A binder for this site has to cover oily side chains while getting along with the polar groups beside them. The target, an HPr domain-containing protein from Anaerostipes, presents methionine, isoleucine and proline on helices, flanked by loops bearing histidine, glutamine and cysteine.

The target sequence: MKSHSFIIKSPQGLHARPCTTLAAAAKKFDSTVTMTFNGNCFDVCNPISLMTACVGCNDEIILSVSGNDEDKAMEEFIRIMNEELAE

The starting design, a 72-residue helical minibinder: SSEGLSEAELIREVIRAIVKKFVREGKPEKAKERIERMFDPEILEKYKDLIEEVYEKGLPKELAEVEAEKNS

The two are predicted to dock like this:
């Protein structure tokens, strides 16, 4: 299992486009991907679930990845978070 | 393709969650701003009436629930 904390810097927060991007990426890997926010867990493969969390700017989330390709999966999620949600 | 859920059903659920969050934070006016930032402009225009309906019905419901919790 690998876990990584992210602070959402985008003024839009975790809005529909990055949620869809994360879900699509999660479906490509043979790993279970979970987001933790405010003590609640969300299935990253389900973009509806991610959007209902209502993660906003300056909120902290944790992505957890567990599976056969968890290293490559986490690298991809770090890239997506840096490209979609850093600004 | 094999997608069974309608785009309208997705939007309805997300708007309900946003309204609930901001009403419970004491900032109900921010809910509409967040909805406008959640979706692309094309989606906002296409579902303008649905978004308004769900927001207008959800806001008083969530306000009433917050009031009830203060009295319990």
């Amino acid at each position: 299992m690998k876990s990584h904390s992210f602070i959402i810097k985008s003024p839009q927060g975790l809005h529909a486009r990055p949620c869809t991007t994360l879900a699509a990426a999660a479906k490509k890997f043979d790993s279970t991907v979970t987001m933790t926010f405010n003590g609640n867990c969300f299935d990253v493969c389900n973009p509806i679930s991610l959007m209902t969390a209502c993660v906003g700017c300056n909120d902290e989330i944790i992505l957890s990845v567990s599976g056969n390709d968890e290293d490559k999966a986490m690298e991809e999620f770090i890239r997506i978070m840096n490209e979609e949600l850093a600004e | 393709s094999s997608e069974g859920l309608s785009e309208a059903e997705l939007i309805r659920e997300v708007i309900r969650a946003i309204v609930k969050k901001f009403v419970r934070e004491g900032k109900p006016e921010k809910a509409k701003e967040r909805i406008e930032r959640m979706f692309d402009p094309e989606i906002l225009e296409k579902y303008k009436d649905l978004i308004e309906e769900v927001y207008e019905k959800g806001l008083p419901k969530e306000l009433a629930e917050v009031e009830a919790e203060k009295n319990s």

All structures and outcomes here are computational predictions, and no effect on binding has been measured experimentally.

Initially, the binder's first helix lays Leu10, Val14, Ala17, Ile18 and Lys21 along the target's Ile48, Met51, Thr52 and Cys54. Binder Met38, Phe39 and Asp40 meet the target's His15, Ala16 and Arg17. Each trial is compared with the baseline, the best design so far.

The first trial puts methionine in place of binder Leu5 and proline in place of Lys21, and the modelled interface deteriorates. Leu5 has no stable target contact, whereas Lys21 rests against target Cys54. The variant has no reliable pose. Proline lacks a backbone NH and may disrupt the first helix. The starting design remains the baseline.

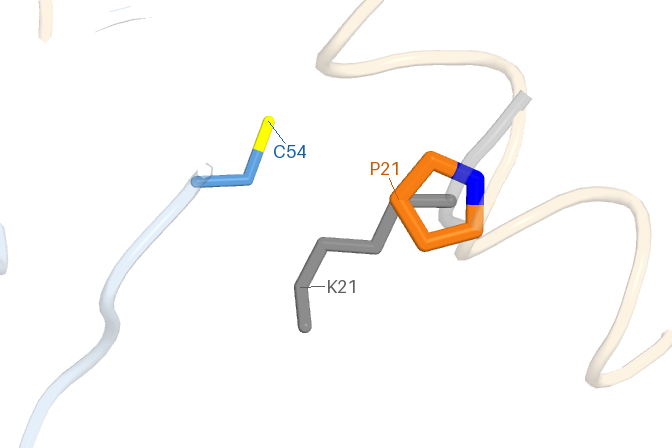
Proline in place of Lys21 near target Cys54, overlaid on the earlier pose, with the old side chain gray, the new one orange and target residues blue. In every panel, a dashed line is a polar contact in that particular model; a bond that most other predictions lack is treated as absent in the text.

With methionine again in place of Leu5, and glutamine in place of Glu13, the modelled interface holds about level. Binder Glu13 only grazes target Ile48, and neither new residue makes a lasting contact. Binder Leu10 also slips off target Met51. The charge at position 13 seems to matter little, and neither swap is kept.

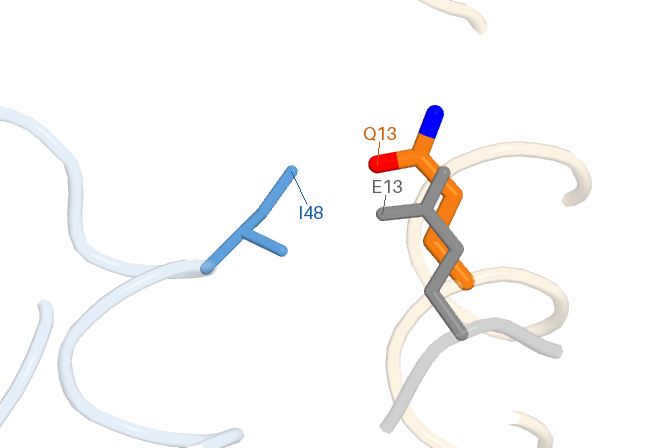
Glutamine in place of Glu13, with target Ile48.

Alanine in place of Val14 is computed to be favorable. The binder's valine presses on target Met51, while alanine just brushes it and Ile48. Binder Glu13 now meets target Ile48 and Lys21 meets Thr52, although Ala17 and Ile18 loosen their contacts. A smaller side chain may let the helix settle differently, and this becomes the baseline.

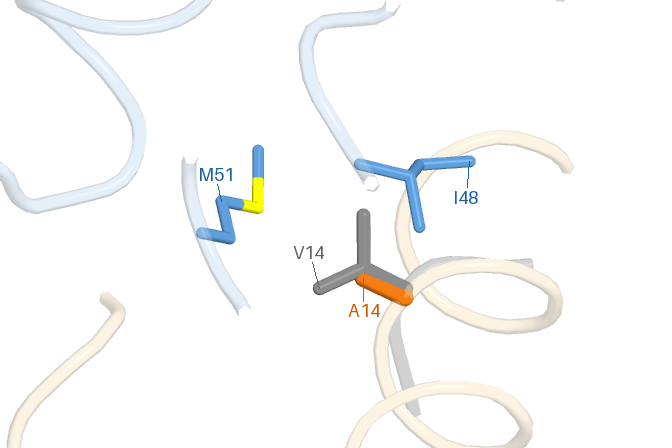
Alanine in place of Val14 beside target Ile48 and Met51, with the old binder overlaid on the new pose.

Tyrosine in place of Met38 makes the modelled interface deteriorate sharply. This methionine, on the binder's second helix, contacts target His15, Ala16 and Met51, and hydrogen-bonds to Ala16 backbone to backbone. With tyrosine, no dependable pose emerges. A broad, rigid ring probably cannot follow the contours that a flexible methionine can.

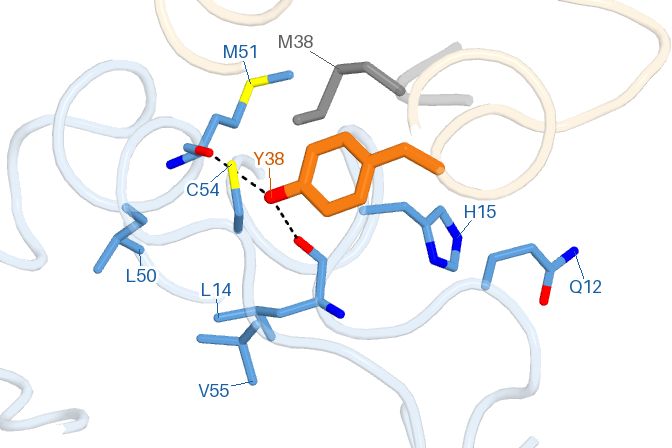
Tyrosine in place of Met38, among target residues including His15, Met51 and Cys54.

Tyrosine in place of Ala14, together with threonine in place of Ile18, is computed to be strongly unfavorable. The outgoing residues lightly touch the target, Ala14 at Ile48 and Met51, and Ile18 at Thr52. The variant's placement is uncertain. Crowding at 14 or lost hydrophobic bulk at 18 could be responsible.

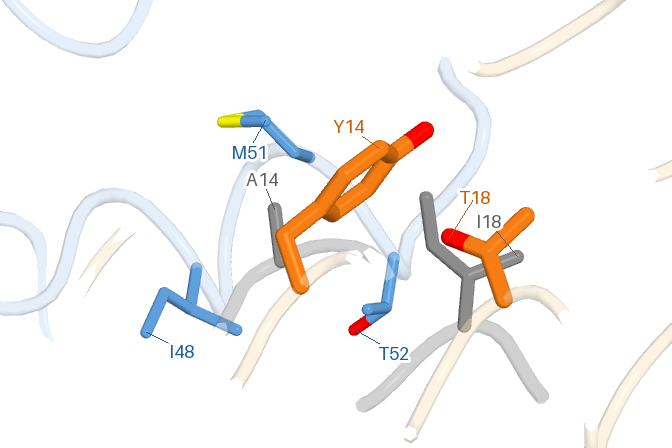
Tyrosine in place of Ala14 and threonine in place of Ile18, with target Ile48, Met51 and Thr52.

The next trial has leucine in place of Glu3 and serine in place of Arg34, and the modelled interface improves. Binder position 3, in the N-terminal loop, has no consistent contact before or after. On the second helix, Arg34 lies against target Cys54, which serine scarcely reaches. The contacts don't explain the gain, but both swaps join the baseline.

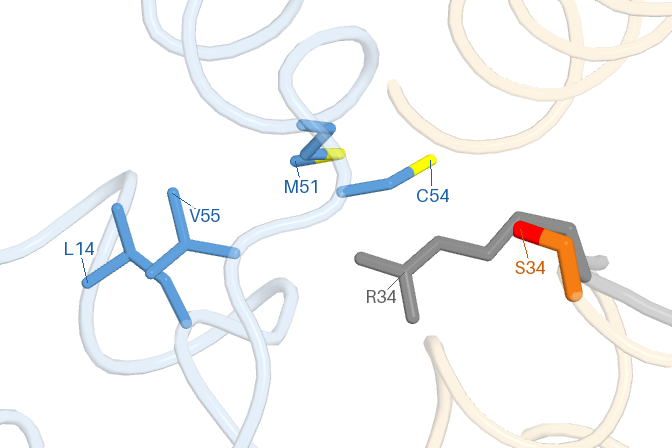
Serine in place of Arg34, near target Leu14, Met51, Cys54 and Val55.

Leucine in place of Phe22 and asparagine in place of Met38 are computed to be very unfavorable together. Binder Phe22 covers target Cys54, a contact leucine fails to hold. Asn38 keeps the backbone bond to target Ala16 and touches Met51, but no longer nestles against His15 and Ala16. Both swaps withdraw nonpolar surface, and either could be costly.

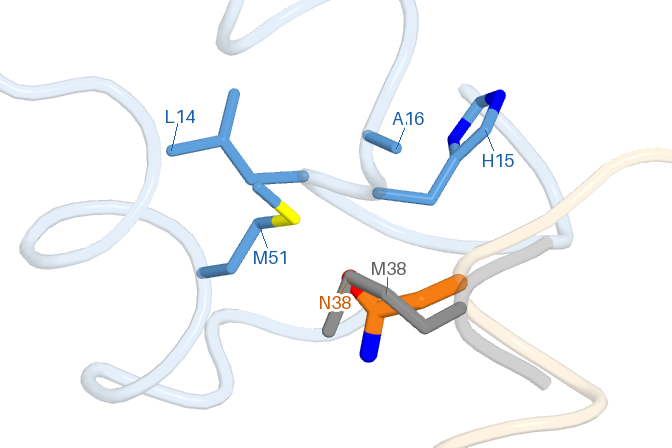
Asparagine in place of Met38, with target Leu14, His15, Ala16 and Met51.

For alanine in place of Leu5 plus valine in place of Ile18, the modelled interface deteriorates markedly. Binder position 5 gives up a faint touch on target Ile48, and position 18 trades a light contact with Thr52 for one with Met51. Binder Met38 also loses target His15, suggesting that trimming peripheral side chains can disturb packing elsewhere.

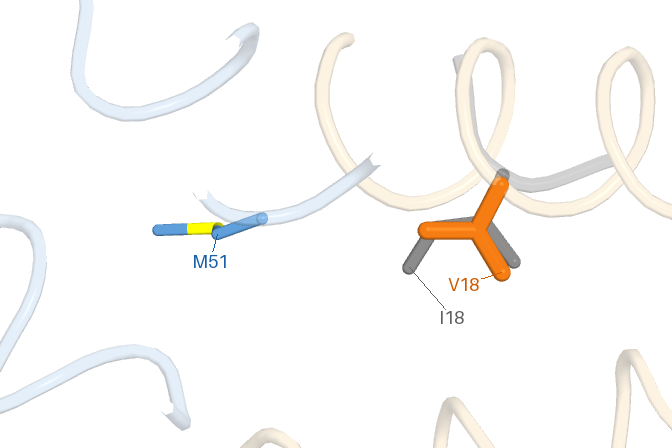
Valine in place of Ile18, beside target Met51.

Asparagine in place of Met38, now paired with serine in place of Asp40, is computed to be unfavorable. Asn38 again retains the backbone bond and target Met51 while shedding its packing against His15 and Ala16. Binder Asp40 skims target Gln12 and His15 in this baseline, and serine makes no regular contact. The backbone bond alone appears insufficient.

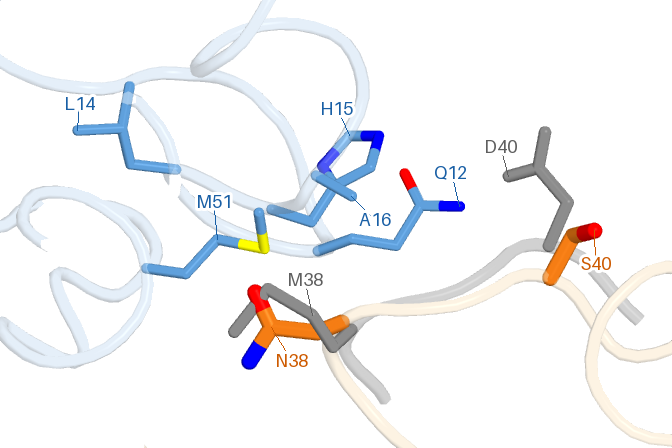
Asparagine in place of Met38 and serine in place of Asp40, with target Gln12, His15, Ala16 and Met51.

With valine in place of Arg37 and isoleucine in place of Met38, the modelled interface deteriorates severely. Binder position 37 grazes target Gln12 and His15 either way. Ile38 preserves the backbone bond and contacts with target Ala16 and Met51, but misses His15. Methionine's unbranched reach may matter, though adjacent beta-branched residues could also strain the helix.

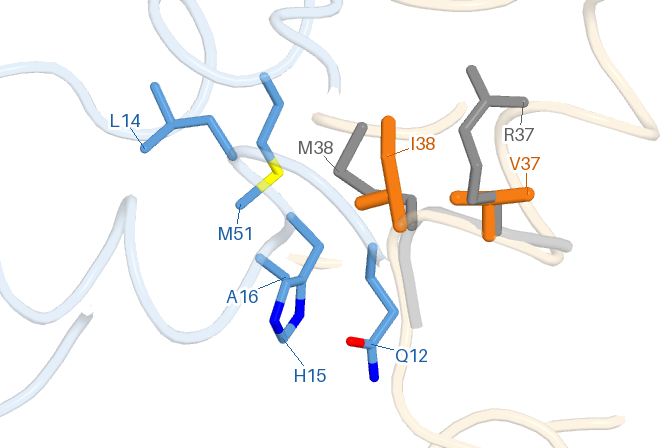
Valine in place of Arg37 and isoleucine in place of Met38, near target Gln12, His15, Ala16 and Met51.

Alanine in place of both Leu3 and Ile18 is computed to be highly unfavorable. Binder Leu3 has no settled contact and Ile18 only brushes target Thr52, yet the variant finds no convincing pose. Those contacts say little about why; Ile18 may help support the binder's own fold.

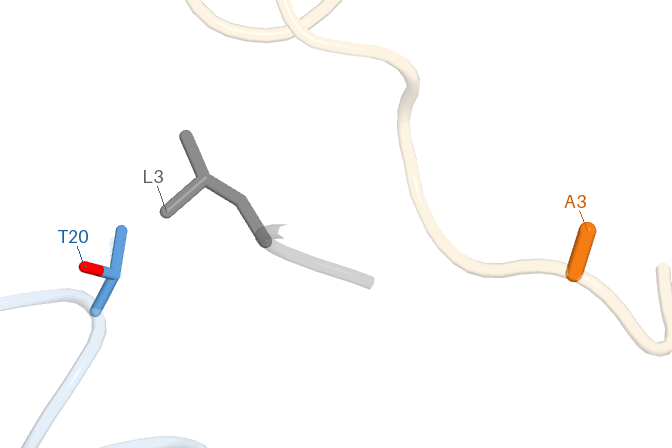
Alanine in place of Leu3, overlaid on the earlier pose, with target Thr20.

Given glycine in place of Ala17 and aspartate in place of Lys21, the modelled interface deteriorates steeply. Binder Ala17 sits lightly by target Ile48 and Thr52, while Lys21 lies across Thr52 and Cys54. The variant cannot be placed with confidence. Glycine tends to loosen helices, and aspartate replaces a long, positive side chain with a short, negative one.

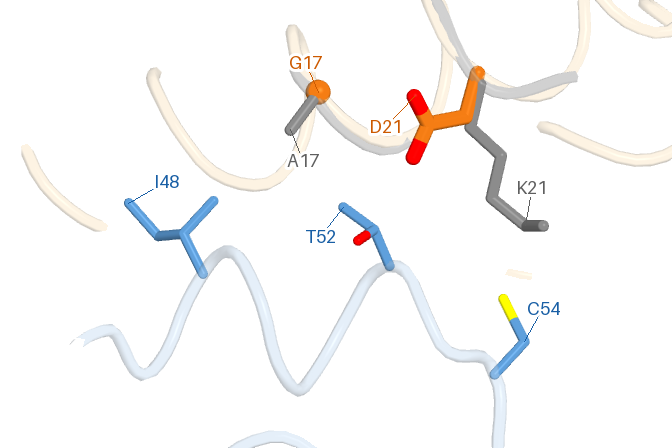
Glycine in place of Ala17 and aspartate in place of Lys21, overlaid on the earlier pose beside target Ile48, Thr52 and Cys54.

Methionine in place of Leu5, combined with phenylalanine in place of Leu10, is computed to be favorable. Binder Leu10 leans on target Ile48, whereas the ring spans Thr20, Pro47, Ile48 and Met51, a largely nonpolar patch. Met5 loses leucine's faint touch on Ile48, so phenylalanine is the likelier contributor, though it isn't tested alone.

Elsewhere, binder Ala14, Arg37 and Met38 gain packing against target Met51, Gln12 and Cys54 respectively, while Glu13 and Met38 ease off Ile48 and Ala16. Both swaps enter the baseline.

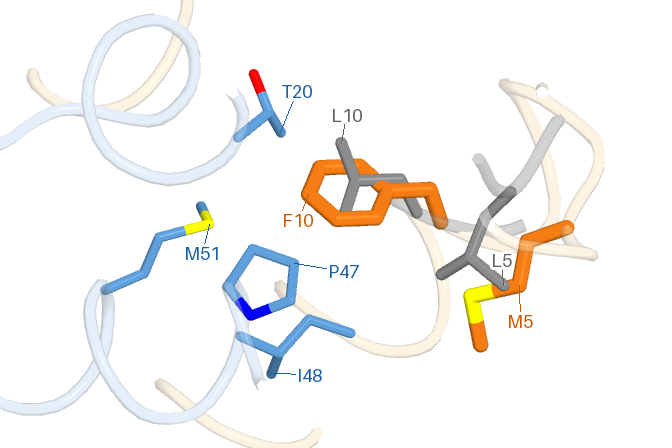
Phenylalanine in place of Leu10 and methionine in place of Leu5, with target Thr20, Pro47, Ile48 and Met51.

Tyrosine in place of both Leu3 and Lys21 makes the modelled interface deteriorate greatly. Binder Leu3 by now rests on target Pro47, and tyrosine adds Lys27. Tyr21 still touches target Thr52, but forfeits lysine's hydrogen bond to that residue's backbone and its contact with Cys54. Binder Arg37 also loses its packing on target Gln12. These losses plausibly outweigh the added contact.

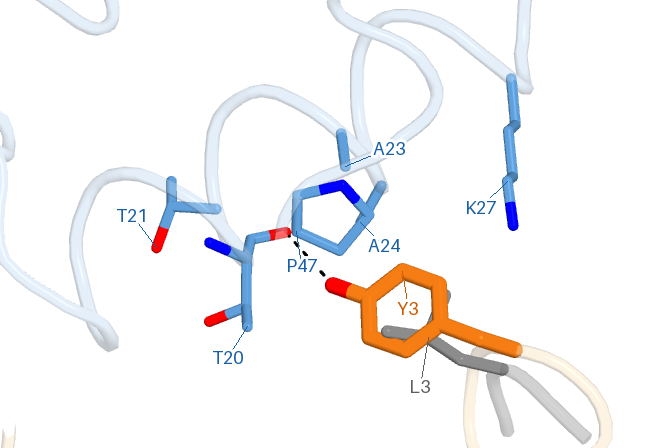
Tyrosine in place of Leu3, near target residues including Thr20, Lys27 and Pro47.

Another pair, tyrosine in place of Arg37 and of Phe39, is computed to be heavily unfavorable. At binder position 37, the hydrogen bond moves from the backbone of target Gln12 to that of Pro11. Tyr39 contacts target Ala16 and Met51 as phenylalanine does, while binder Ala14 loses its packing on Met51. Such modest changes hardly explain the drop, though burying a hydroxyl could be costly.

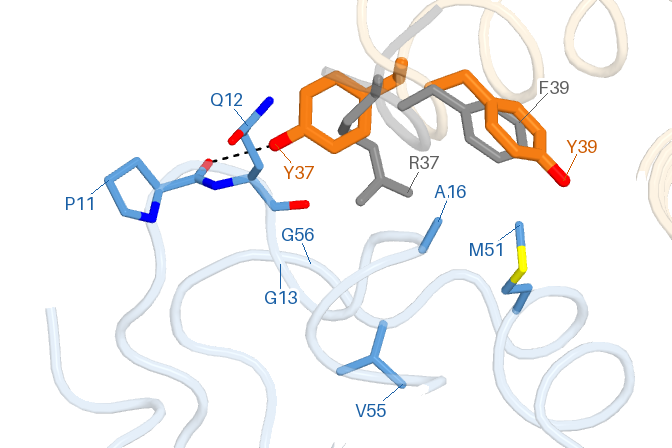
Tyrosine in place of Arg37 and Phe39, with target Pro11, Gln12, Ala16 and Met51.

With alanine in place of Phe39 alone, the modelled interface deteriorates substantially. The ring, on the loop after the binder's second helix, covers target Ala16 and Met51; alanine merely skims Gln12 and Ala16. Binder Lys21 also loses its bond to target Thr52. New contacts from binder Leu3, Glu13 and Asp40 to target Thr20, Ile48 and His15 apparently cannot replace that nonpolar cover.

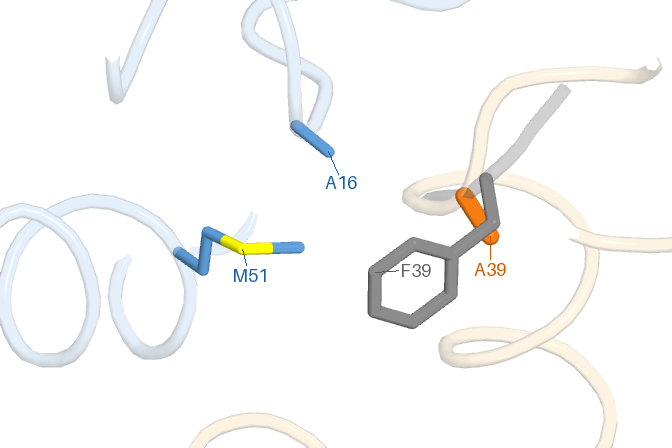
Alanine in place of Phe39, beside target Ala16 and Met51.

Leucine in place of Ile18, alongside alanine in place of Pro60, is computed to be favorable. Binder Leu18 keeps light contacts with target Met51 and Thr52 and also grazes Cys54. Position 60, in the third helix, has no persistent contact in either form. Both replacements suit helices and may steady the fold, though their effects can't be separated. Both are kept.

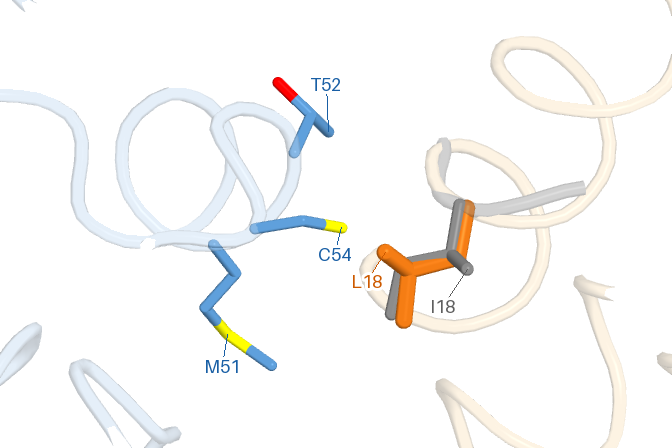
Leucine in place of Ile18, with target Met51, Thr52 and Cys54.

That design is the best overall, with a confidently modelled interface predicted to be far better than the start. It carries Leu3, Met5, Phe10, Ala14, Leu18, Ser34 and Ala60.

Its sequence: SSLGMSEAEFIREAIRALVKKFVREGKPEKAKESIERMFDPEILEKYKDLIEEVYEKGLAKELAEVEAEKNS

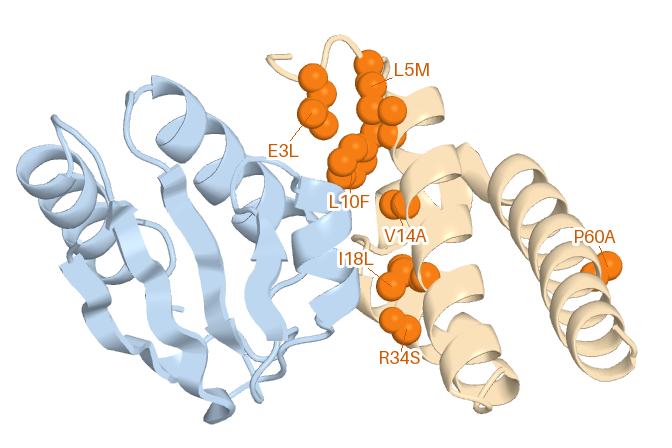
The final complex, with the target pale blue, the binder pale orange and side chains that differ from the start as orange spheres.

The predictions favor a binder that surrounds target Met51 with well-fitted nonpolar side chains: phenylalanine at 10, reaching toward Pro47 and Ile48, a small alanine at 14, flexible methionine at 38 and phenylalanine at 39. Positions 14, 38 and 39 have the clearest evidence, from single swaps. Nearby, the models favor a leucine-sized residue at 18 and retain Phe22 against target Cys54.

Around this center, they favor long side chains that reach target backbone, with binder Lys21 bonding to Thr52 and Arg37 to Gln12. The final model also has the backbone bond from binder Met38 to target Ala16, and a salt bridge from binder Asp40 to target Arg17. The predictions argue against tyrosine at 38 and alanine at 39 and, less directly because these came in pairs, against bulk at 14, shorter side chains at 18, 21 or 38, and proline or glycine within the first helix.